# Side-chain changes in a minibinder against USG-1 protein homolog

The target is USG-1 protein homolog (usg) from Azotobacter vinelandii.

Target sequence: MSPAIDIAIVGATGTVGAAIVEILEERDFPVGQLHLLASPASAGKSVSFKGRNLRVKSIEAFDFAQVRLVFFAAGQAVTRQYASQARAAGCMLVDLSGALPLQQAPRVVAEVNPQVLEKLEAPCQVTSPASQVVALALALAPLRPLVRWRHLGVTACLPVSSLGREGVAELARQTTELLNGRPPKPRFFDRQIAFNLLGRVGDSDTAGHTGLERRLVEESRQVLDAPELKISVTCLMAPVFFGDSLSLAVQASQAIDPSAVRAALERAPGLELIEPDDCPTVIGDAVGQDVAYVGRVRTGVDDACELDLWIASDNVRKGSALNAVQLAELLIKQGR

Starting binder sequence: SEDQVMELFYYALRIWFIAFRKMRRGDKEGAIKKLERAKKIFEEIKRLNPDDPEIKELVKKIDELIEEVKRGDPNALEKVEELLTELFRILYELEES

Structure prediction before any mutation:
């Protein structure tokens, strides 16, 4: 049994932060003192942990010397503002925002590249990558020994929960408005999301790519240890509350054997291969699960060197909070 | 506080989706555990809004539904799904207040 460690969760009142609290309890993580941190506006709220009510504290007054491990489960700006203080206090950092540079806080998926953690200098900084990267890496990492990859095409259908509570609330409100015969009033999105698809998530740069699309490219290369892999990404917002759905197209330099691919996927940790005549869905399969689901595994219509597959994964649990807790478990197991 | 109620509601909504998924998969025991967790959260929402008749009725419906799931009622899955629509409606009303 690992010795108990004192922990802070930054962004503890958000969806991902709450899931971290839940998962720490479910997995019986060796928690000493647990400090729940949020903005001053959120301070004073109560969160249940192991039958006790813990009061949320303002991050502004918090002394990071009190804890050994910090989860940054708020936005990128919060991580940028406070990560240096936490590191200077000697804390291990698990960032979920992606604000820390790839070289300083490498992206790690517990089942894919855990060996990266062994190379980190104390105090360790690590990033749980974007939830879509967690999902695609779980499916693609087992396939890397089978074929030489030339290109990866990704279409990521994001749930509104990927934008937090406000996204969830707006999809719920717009859906109710439309079903009651009322015109929807977009408040968080700039247009109707209920019964619609928004082909862009966030603002585009001058070359037409969003920050999230560029993040997925960079993080996927690092997690898959494939710095030369060409990756094309489109992220769209789907009218779905929870769960990432991804379409992946892999171009290889040689013909792909679908039977070998399925065998590799069946053995892959963190992943469940769905029956060949079925397709995984977020609501039917992935939400609430500790694995990502893969299906629709087939070669290209006219190209035996192309492999196509579909992934459904819980963006909040496996794609975010669970992976982050798994990284923390690995760090403490190493005596870090 | 109204912000605390909204946060608890969003968290409960996520747990409700998980319970529904477990029921569709035939994981009755897992679904009951998640529904009981959701019930605890809605009881807390009720304590924070003691005079709200819709929240009081919601908690009552959840309690009745959990017992139906435990009994193996053949219509329980459909009722979990139908209550999801009610949860979205109540969330909309909380958002507007």
């Amino acid at each position: 049994m690992s010795p108990a460690i004192d922990i802070a969760i930054v962004g503890a009142t958000g969806t991902v932060g709450a899931a971290i609290v839940e998962i720490l309890e479910e997995r019986d993580f060796p928690v000493g003192q647990l400090h729940l941190l949020a903005s001053p506006a959120s301070a004073g709220k109560s969160v249940s942990f192991k039958g006790r009510n813990l009061r949320v504290k303002s991050i502004e007054a918090f002394d990071f010397a009190q804890v050994r491990l910090v989860f940054f489960a708020a936005g990128q700006a919060v991580t940028r503002q406070y990560a240096s203080q936490a590191r200077a206090a000697g804390c291990m950092l698990v960032d979920l925002s992606g604000a820390l540079p790839l070289q300083q806080a490498p992206r790690v998926v517990a089942e894919v590249n855990p060996q990266v953690l062994e190379k980190l200098e104390a105090p360790c900084q690590v990033t749980s990558p974007a939830s879509q990267v967690v999902a695609l890496a779980l499916a693609l990492a087992p396939l890397r020994p089978l074929v030489r990859w030339r290109h990866l095409g990704v279409t990521a259908c994001l749930p509104v929960s990927s934008l937090g509570r406000e996204g969830v609330a707006e999809l719920a409100r717009q859906t109710t408005e439309l079903l009651n015969g009322r015109p929807p009033k977009p408040r968080f999105f700039d247009r109707q999301i209920a019964f619609n698809l928004l082909g862009r998530v966030g603002d585009s740069d001058t070359a037409g790519h969003t920050g999230l699309e560029r993040r997925l490219v960079e993080e996927s290369r690092q997690v898959l240890d494939a710095p030369e892999l060409k990756i094309s990404v489109t992220c769209l917002m789907a009218p779905v509350f929870f769960g990432d759905s991804l379409s992946l197209a892999v171009q290889a330099s040689q013909a792909i054997d679908p039977s070998a691919v399925r065998a590799a996927l069946e053995r892959a940790p963190g992943l469940e291969l769905i029956e060949p005549d079925d397709c995984p869905t977020v609501i039917g399969d992935a939400v609430g699960q500790d694995v990502a689901y893969v299906g629709r595994v087939r070669t290209g219509v006219d190209d035996a060197c192309e492999l196509d597959l579909w992934i459904a994964s819980d963006n909040v649990r496996k794609g975010s909070a669970l992976n982050a807790v798994q990284l923390a478990e690995l760090l403490i197991k190493q005596g870090r | 506080s109204e912000d605390q109620v909204m946060e608890l509601f969003y968290y409960a909504l996520r747990i409700w989706f998980i319970a529904f998924r477990k029921m569709r998969r035939g994981d009755k025991e897992g679904a009951i555990k998640k529904l009981e967790r959701a019930k605890k959260i809605f009881e807390e929402i009720k304590r924070l809004n003691p005079d709200d008749p819709e929240i009081k009725e919601l908690v009552k419906k959840i309690d009745e539904l959990i017992e139906e799931v435990k009994r193996g009622d053949p219509n329980a899955l459909e009722k979990v799904e139908e209550l999801l629509t009610e949860l979205f409606r109540i969330l909309y009303e909380l958002e507007e207040s």

Every structure here, and every gain, loss or tie in binding, is a computational estimate rather than a measurement.

## 1. L13F and R25Q

The variant with L13F and R25Q, both in the binder's first helix, probably binds as poorly as the starting design. One change enlarges a hydrophobic side chain and the other removes a positive charge. Neither design can be placed reliably on the target, so there are no contacts to compare. The starting design remains the current lead.

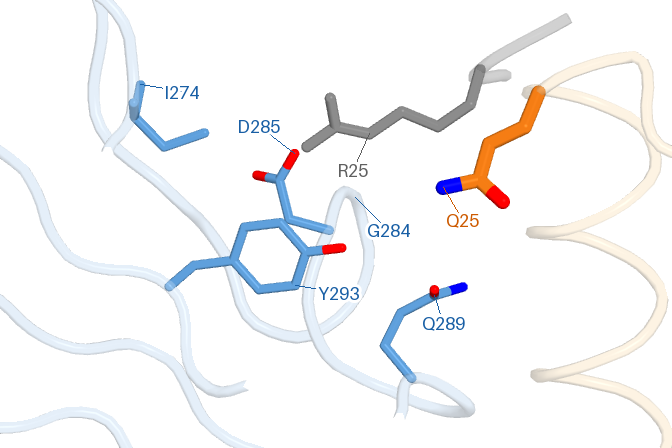
R25Q, with the old side chain in gray, the new one in orange, and target residues including G284, D285 and Q289 in blue. The close-ups each come from a single predicted structure, whose polar contacts are dashed; the text goes by what most predictions agree on, which may be fewer bonds.

## 2. R25Q

Compared with the current lead, R25Q alone ranks just as poorly for predicted binding. Glutamine keeps the position polar while dropping its charge, but with or without L13F, no convincing binding mode emerges. The change is set aside.

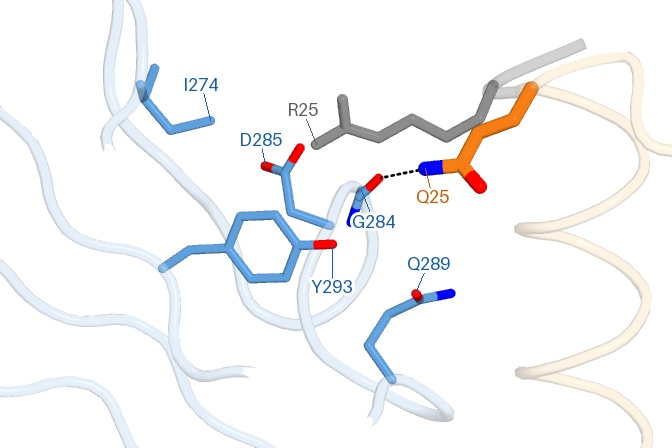
R25Q, shown with target I274, G284, D285, Q289 and Y293.

## 3. R14K, F17V, R21S, K22W and R37K

If you make R14K, F17V, R21S and K22W in helix 1, plus R37K in helix 2, predicted binding stays poor. The set alters both bulk and charge along helix 1, yet the binder's placement remains too uncertain to interpret. None of these changes is kept.

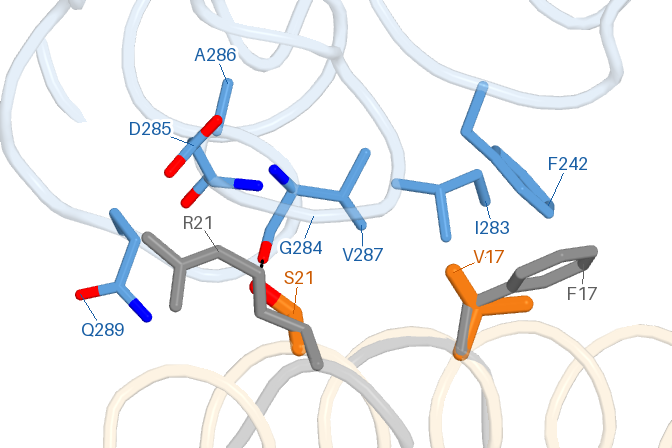
R21S and F17V, with target residues including F242, I283 and V287.

## 4. M6W, I15Y, R21L, R89E and E95M

The predicted effect of M6W, I15Y, R21L, R89E and E95M together is favorable, and this variant becomes the current lead. The binder now has a defined place on the target.

Along helix 1, W6 rests against target R165 and A169, Y15 lies against target E22 and hydrogen-bonds to it, and L21 meets the target's hydrophobic I283 and V287. On helix 4, M95 contacts target A169 and R173, while E89 has no lasting partner. Supplying nonpolar surface at several sites plausibly helps, but no single change can take the credit.

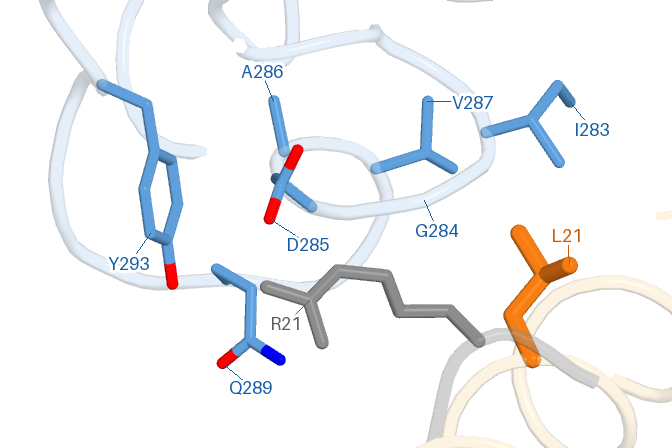
R21L, with target residues including I283, D285 and V287.

## 5. Y15I, F20M and I41F

The variant with Y15I, F20M and I41F probably binds about as strongly as the current lead, which stays. Isoleucine at binder position 15 gives up tyrosine's hydrogen bond and packing with target E22. Positions 20 in helix 1 and 41 in helix 2 make no consistent target contact before or after.

Other contacts are traded: binder F17 gains target F241, for example, while L21 loses target I283. The tie suggests that the Y15 hydrogen bond is dispensable, or that gains elsewhere offset its loss.

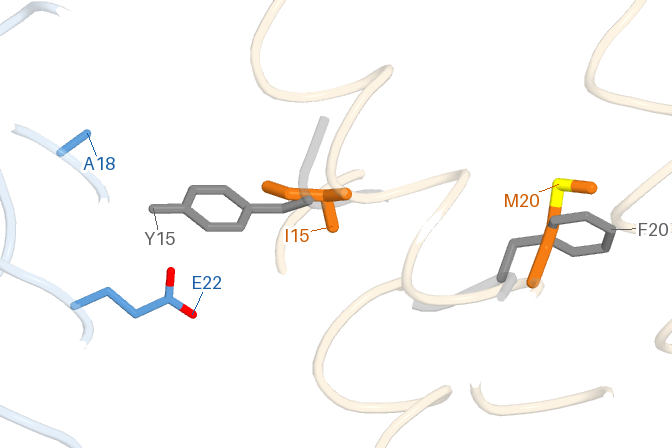
Y15I and F20M, shown with target A18 and E22.

## 6. E7M

Set against the current lead, E7M in helix 1 ranks far higher for predicted binding and is carried forward. The glutamate forms salt bridges with target K45 and R165, so replacing it might look costly. Methionine, however, nestles against both residues and also reaches target T13. Meanwhile, binder D3 takes up a salt bridge with target K45.

Lysine and arginine have long hydrocarbon stems beneath their charged tips. A likely reading is that methionine covers those stems while D3 supplies a charged partner. A site lined with positive residues need not prefer an acid.

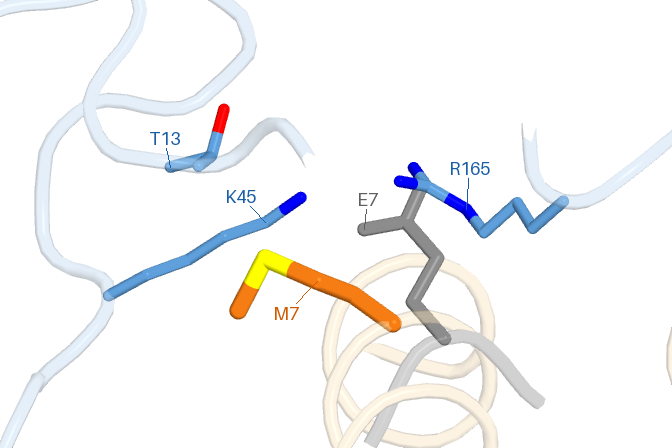
E7M, shown with target T13, K45 and R165.

## 7. M7E, Y11R and M95E

Make M7E, Y11R and M95E together, and predicted binding goes down, so the current lead stands. In helix 1, E7 regains a salt bridge with target R165 but loses the packing against target T13 and K45. Binder R11 lacks tyrosine's hydrogen bond to the target T13 backbone and brings a positive charge near target K45.

In helix 4, E95 pairs with target R165 but also sits near the target's negative E166. Lost packing and repulsion may outweigh the new salt bridges, though the three contributions cannot be separated here.

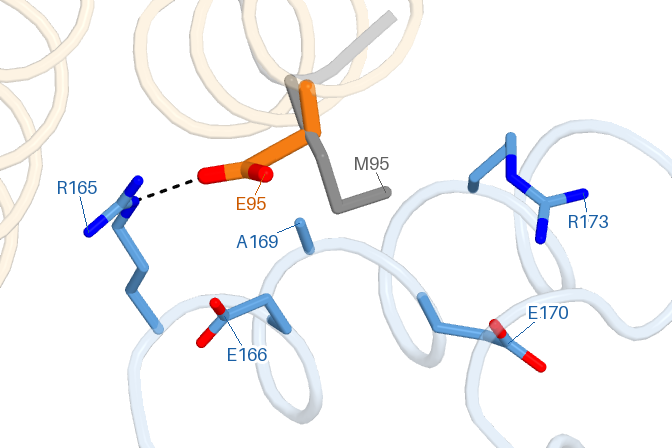
M95E, with target residues including R165, E166 and A169.

## 8. A12F and L21R

For A12F with L21R, both in helix 1, the predicted effect is strongly unfavorable, and neither is kept. The binder no longer docks convincingly. In the current lead, A12 has no stable target contact, whereas L21 lies against target I283 and V287. That makes L21R the likelier cause, although a bulky F12 could also disturb the binder's own fold.

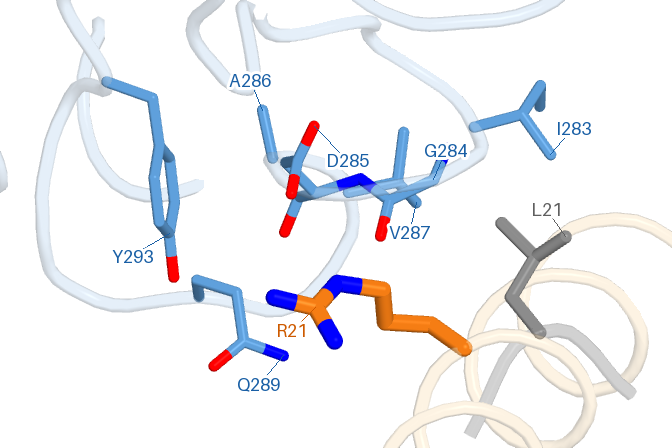
L21R, with target residues including I283, V287 and Y293.

## 9. W6M, L21R and L91F

The variant with W6M, L21R and L91F probably binds far less strongly and is dropped. All three original residues touch the target: W6 at R165 and E166, L21 at I283 and V287, and L91, from helix 4, at V168 and A169. Their replacements cannot be assessed because the docking is again uncertain. L21R is the change shared with the previous variant.

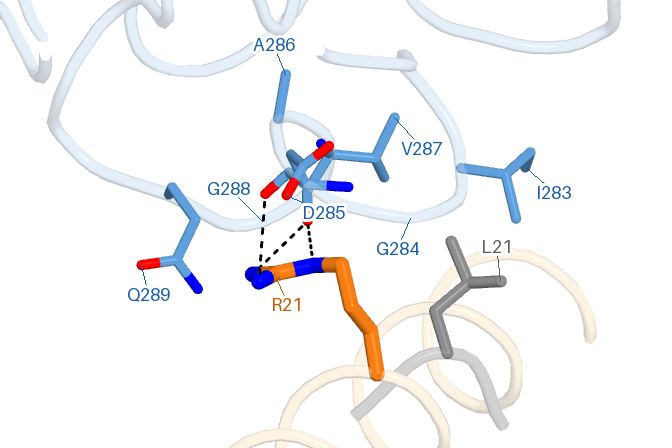
L21R, with target residues including I283, V287 and G288.

## 10. L21R

Benchmarked against the current lead, L21R alone ranks far lower for predicted binding, so leucine stays. This one change is enough to erase a reliable placement. The inference is that target I283 and V287 favor a nonpolar partner and accommodate a long, charged side chain poorly.

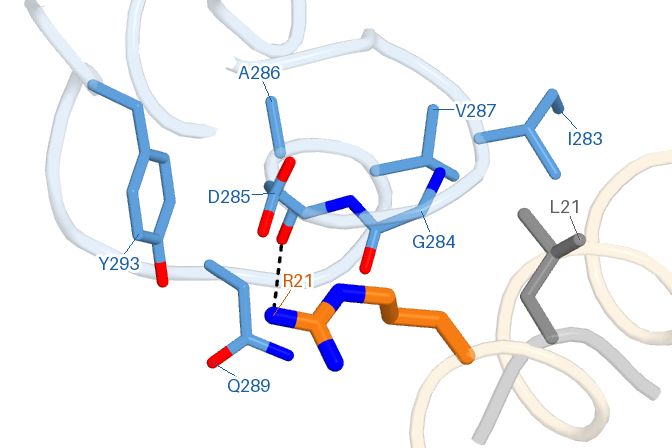
L21R, with target residues including I283, G284 and V287.

## 11. K22N

If you make K22N in helix 1, predicted binding goes up slightly, and this variant becomes the current lead. Lysine only grazes target G288 and Q289, while the shorter asparagine hydrogen-bonds to Q289. Amide groups can both donate and accept hydrogen bonds, which may explain the modest gain. Elsewhere, binder M95 loses its contact with target E170.

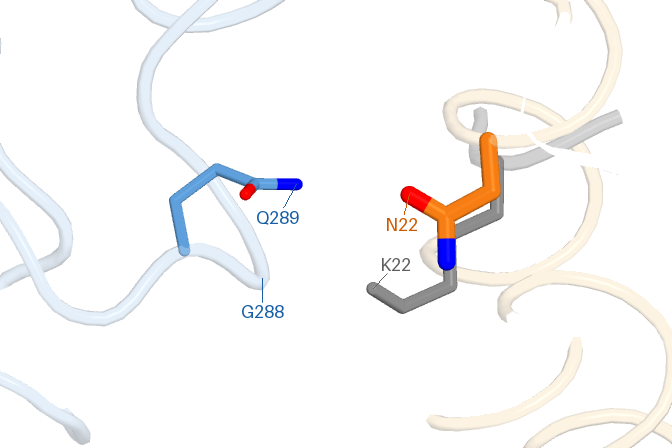
K22N, shown with target G288 and Q289.

## 12. L21R alongside N22

With N22 now next door, the predicted effect of L21R is still strongly unfavorable, and the current lead is retained. This time the binder docks, in a shifted position. R21 lies along the target loop containing I283 and V287, hydrogen-bonding to the target's D285 backbone, Q289 and Y293.

Near the start of helix 1, however, Q4 loses target K45, and W6 trades target R165 and E166 for A169. Accommodating arginine seems to disturb the wider fit, so rich contacts at one residue need not mean a better interface.

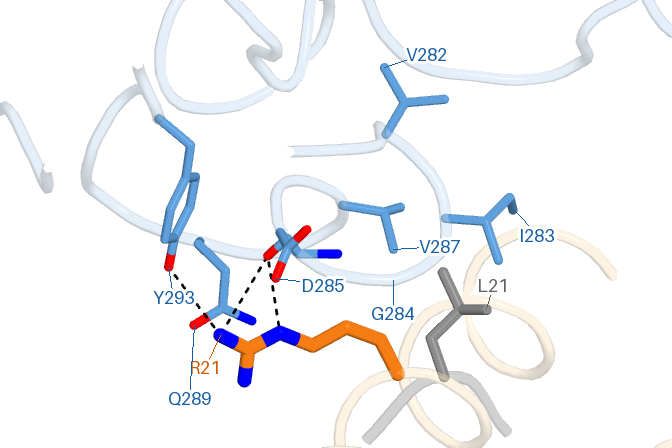
L21R, with target residues including D285, Q289 and Y293.

## 13. L91F

The L91F variant probably binds far less strongly and is not kept. Leucine at this helix 4 position fits against target V168 and A169, whereas phenylalanine meets target A172 and F241 as the binder shifts. Binder M7 also loses target T13 and K45. The side chain is still hydrophobic, so the likely problem is fitting a larger, rigid ring into these particular surroundings.

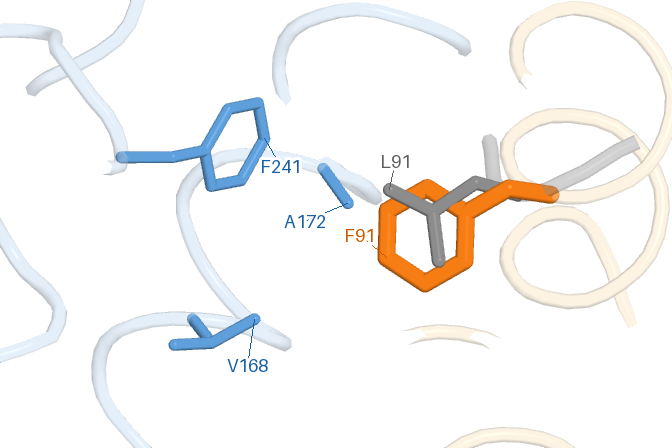
L91F, with the old binder overlaid on the new pose, beside target V168, A172 and F241.

## 14. W6M and L91F

Compared with the current lead, W6M with L91F ranks about equally for predicted binding, so the lead is unchanged. F91 now keeps target V168 and A169 and adds R165. Binder M6 only brushes target R165, where tryptophan leans on both R165 and E166.

This variant differs from the previous one only by W6M, so that change offsets the predicted cost of L91F. Perhaps binder positions 6 and 91, which face the same target helix, have room for one aromatic side chain between them but not two.

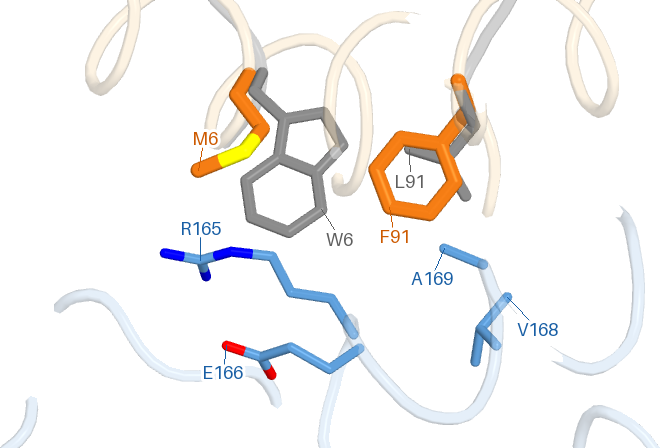
L91F and W6M, shown with target R165, E166, V168 and A169.

## The final design

The best design is the variant from step 11, predicted to bind far better than the start, with a confidently modelled interface. It carries M6W, E7M, I15Y, R21L, K22N, R89E and E95M.

Final sequence: SEDQVWMLFYYALRYWFIAFLNMRRGDKEGAIKKLERAKKIFEEIKRLNPDDPEIKELVKKIDELIEEVKRGDPNALEKVEELLTELFEILYELMES

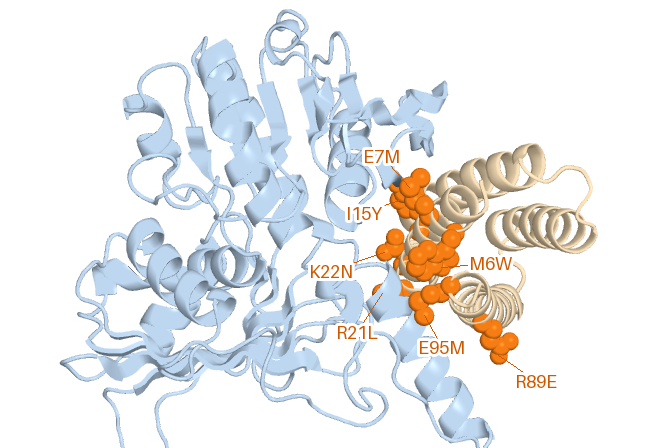
The final complex, with the target in pale blue, the binder in pale orange, and side chains that differ from the start as orange spheres.

## What this target wants

The predictions most clearly favor two nonpolar residues on binder helix 1: methionine at position 7, against target T13, K45 and R165, and leucine at 21, against target I283 and V287. Asparagine at 22 adds a little, probably through target Q289, while tyrosine at 15 appears less critical.

On helix 4, the favored design presents hydrophobic F88, L91, Y92 and M95 to the target helix bearing V168, A169 and A172. It also has polar contacts: binder Y10 with target T15, Y11 with the target T13 backbone, R14 with target D314, and R25 with the target backbone around D285. The individual worth of these polar contacts is untested in the docked design.

The predictions argue against glutamate at binder position 7, arginine at 21, and phenylalanine at 91 while tryptophan occupies 6. More tentatively, they discourage placing like charges beside target K45 or E166. Overall, they favor well-fitted nonpolar packing over salt bridges or hydrogen bonds gained at its expense.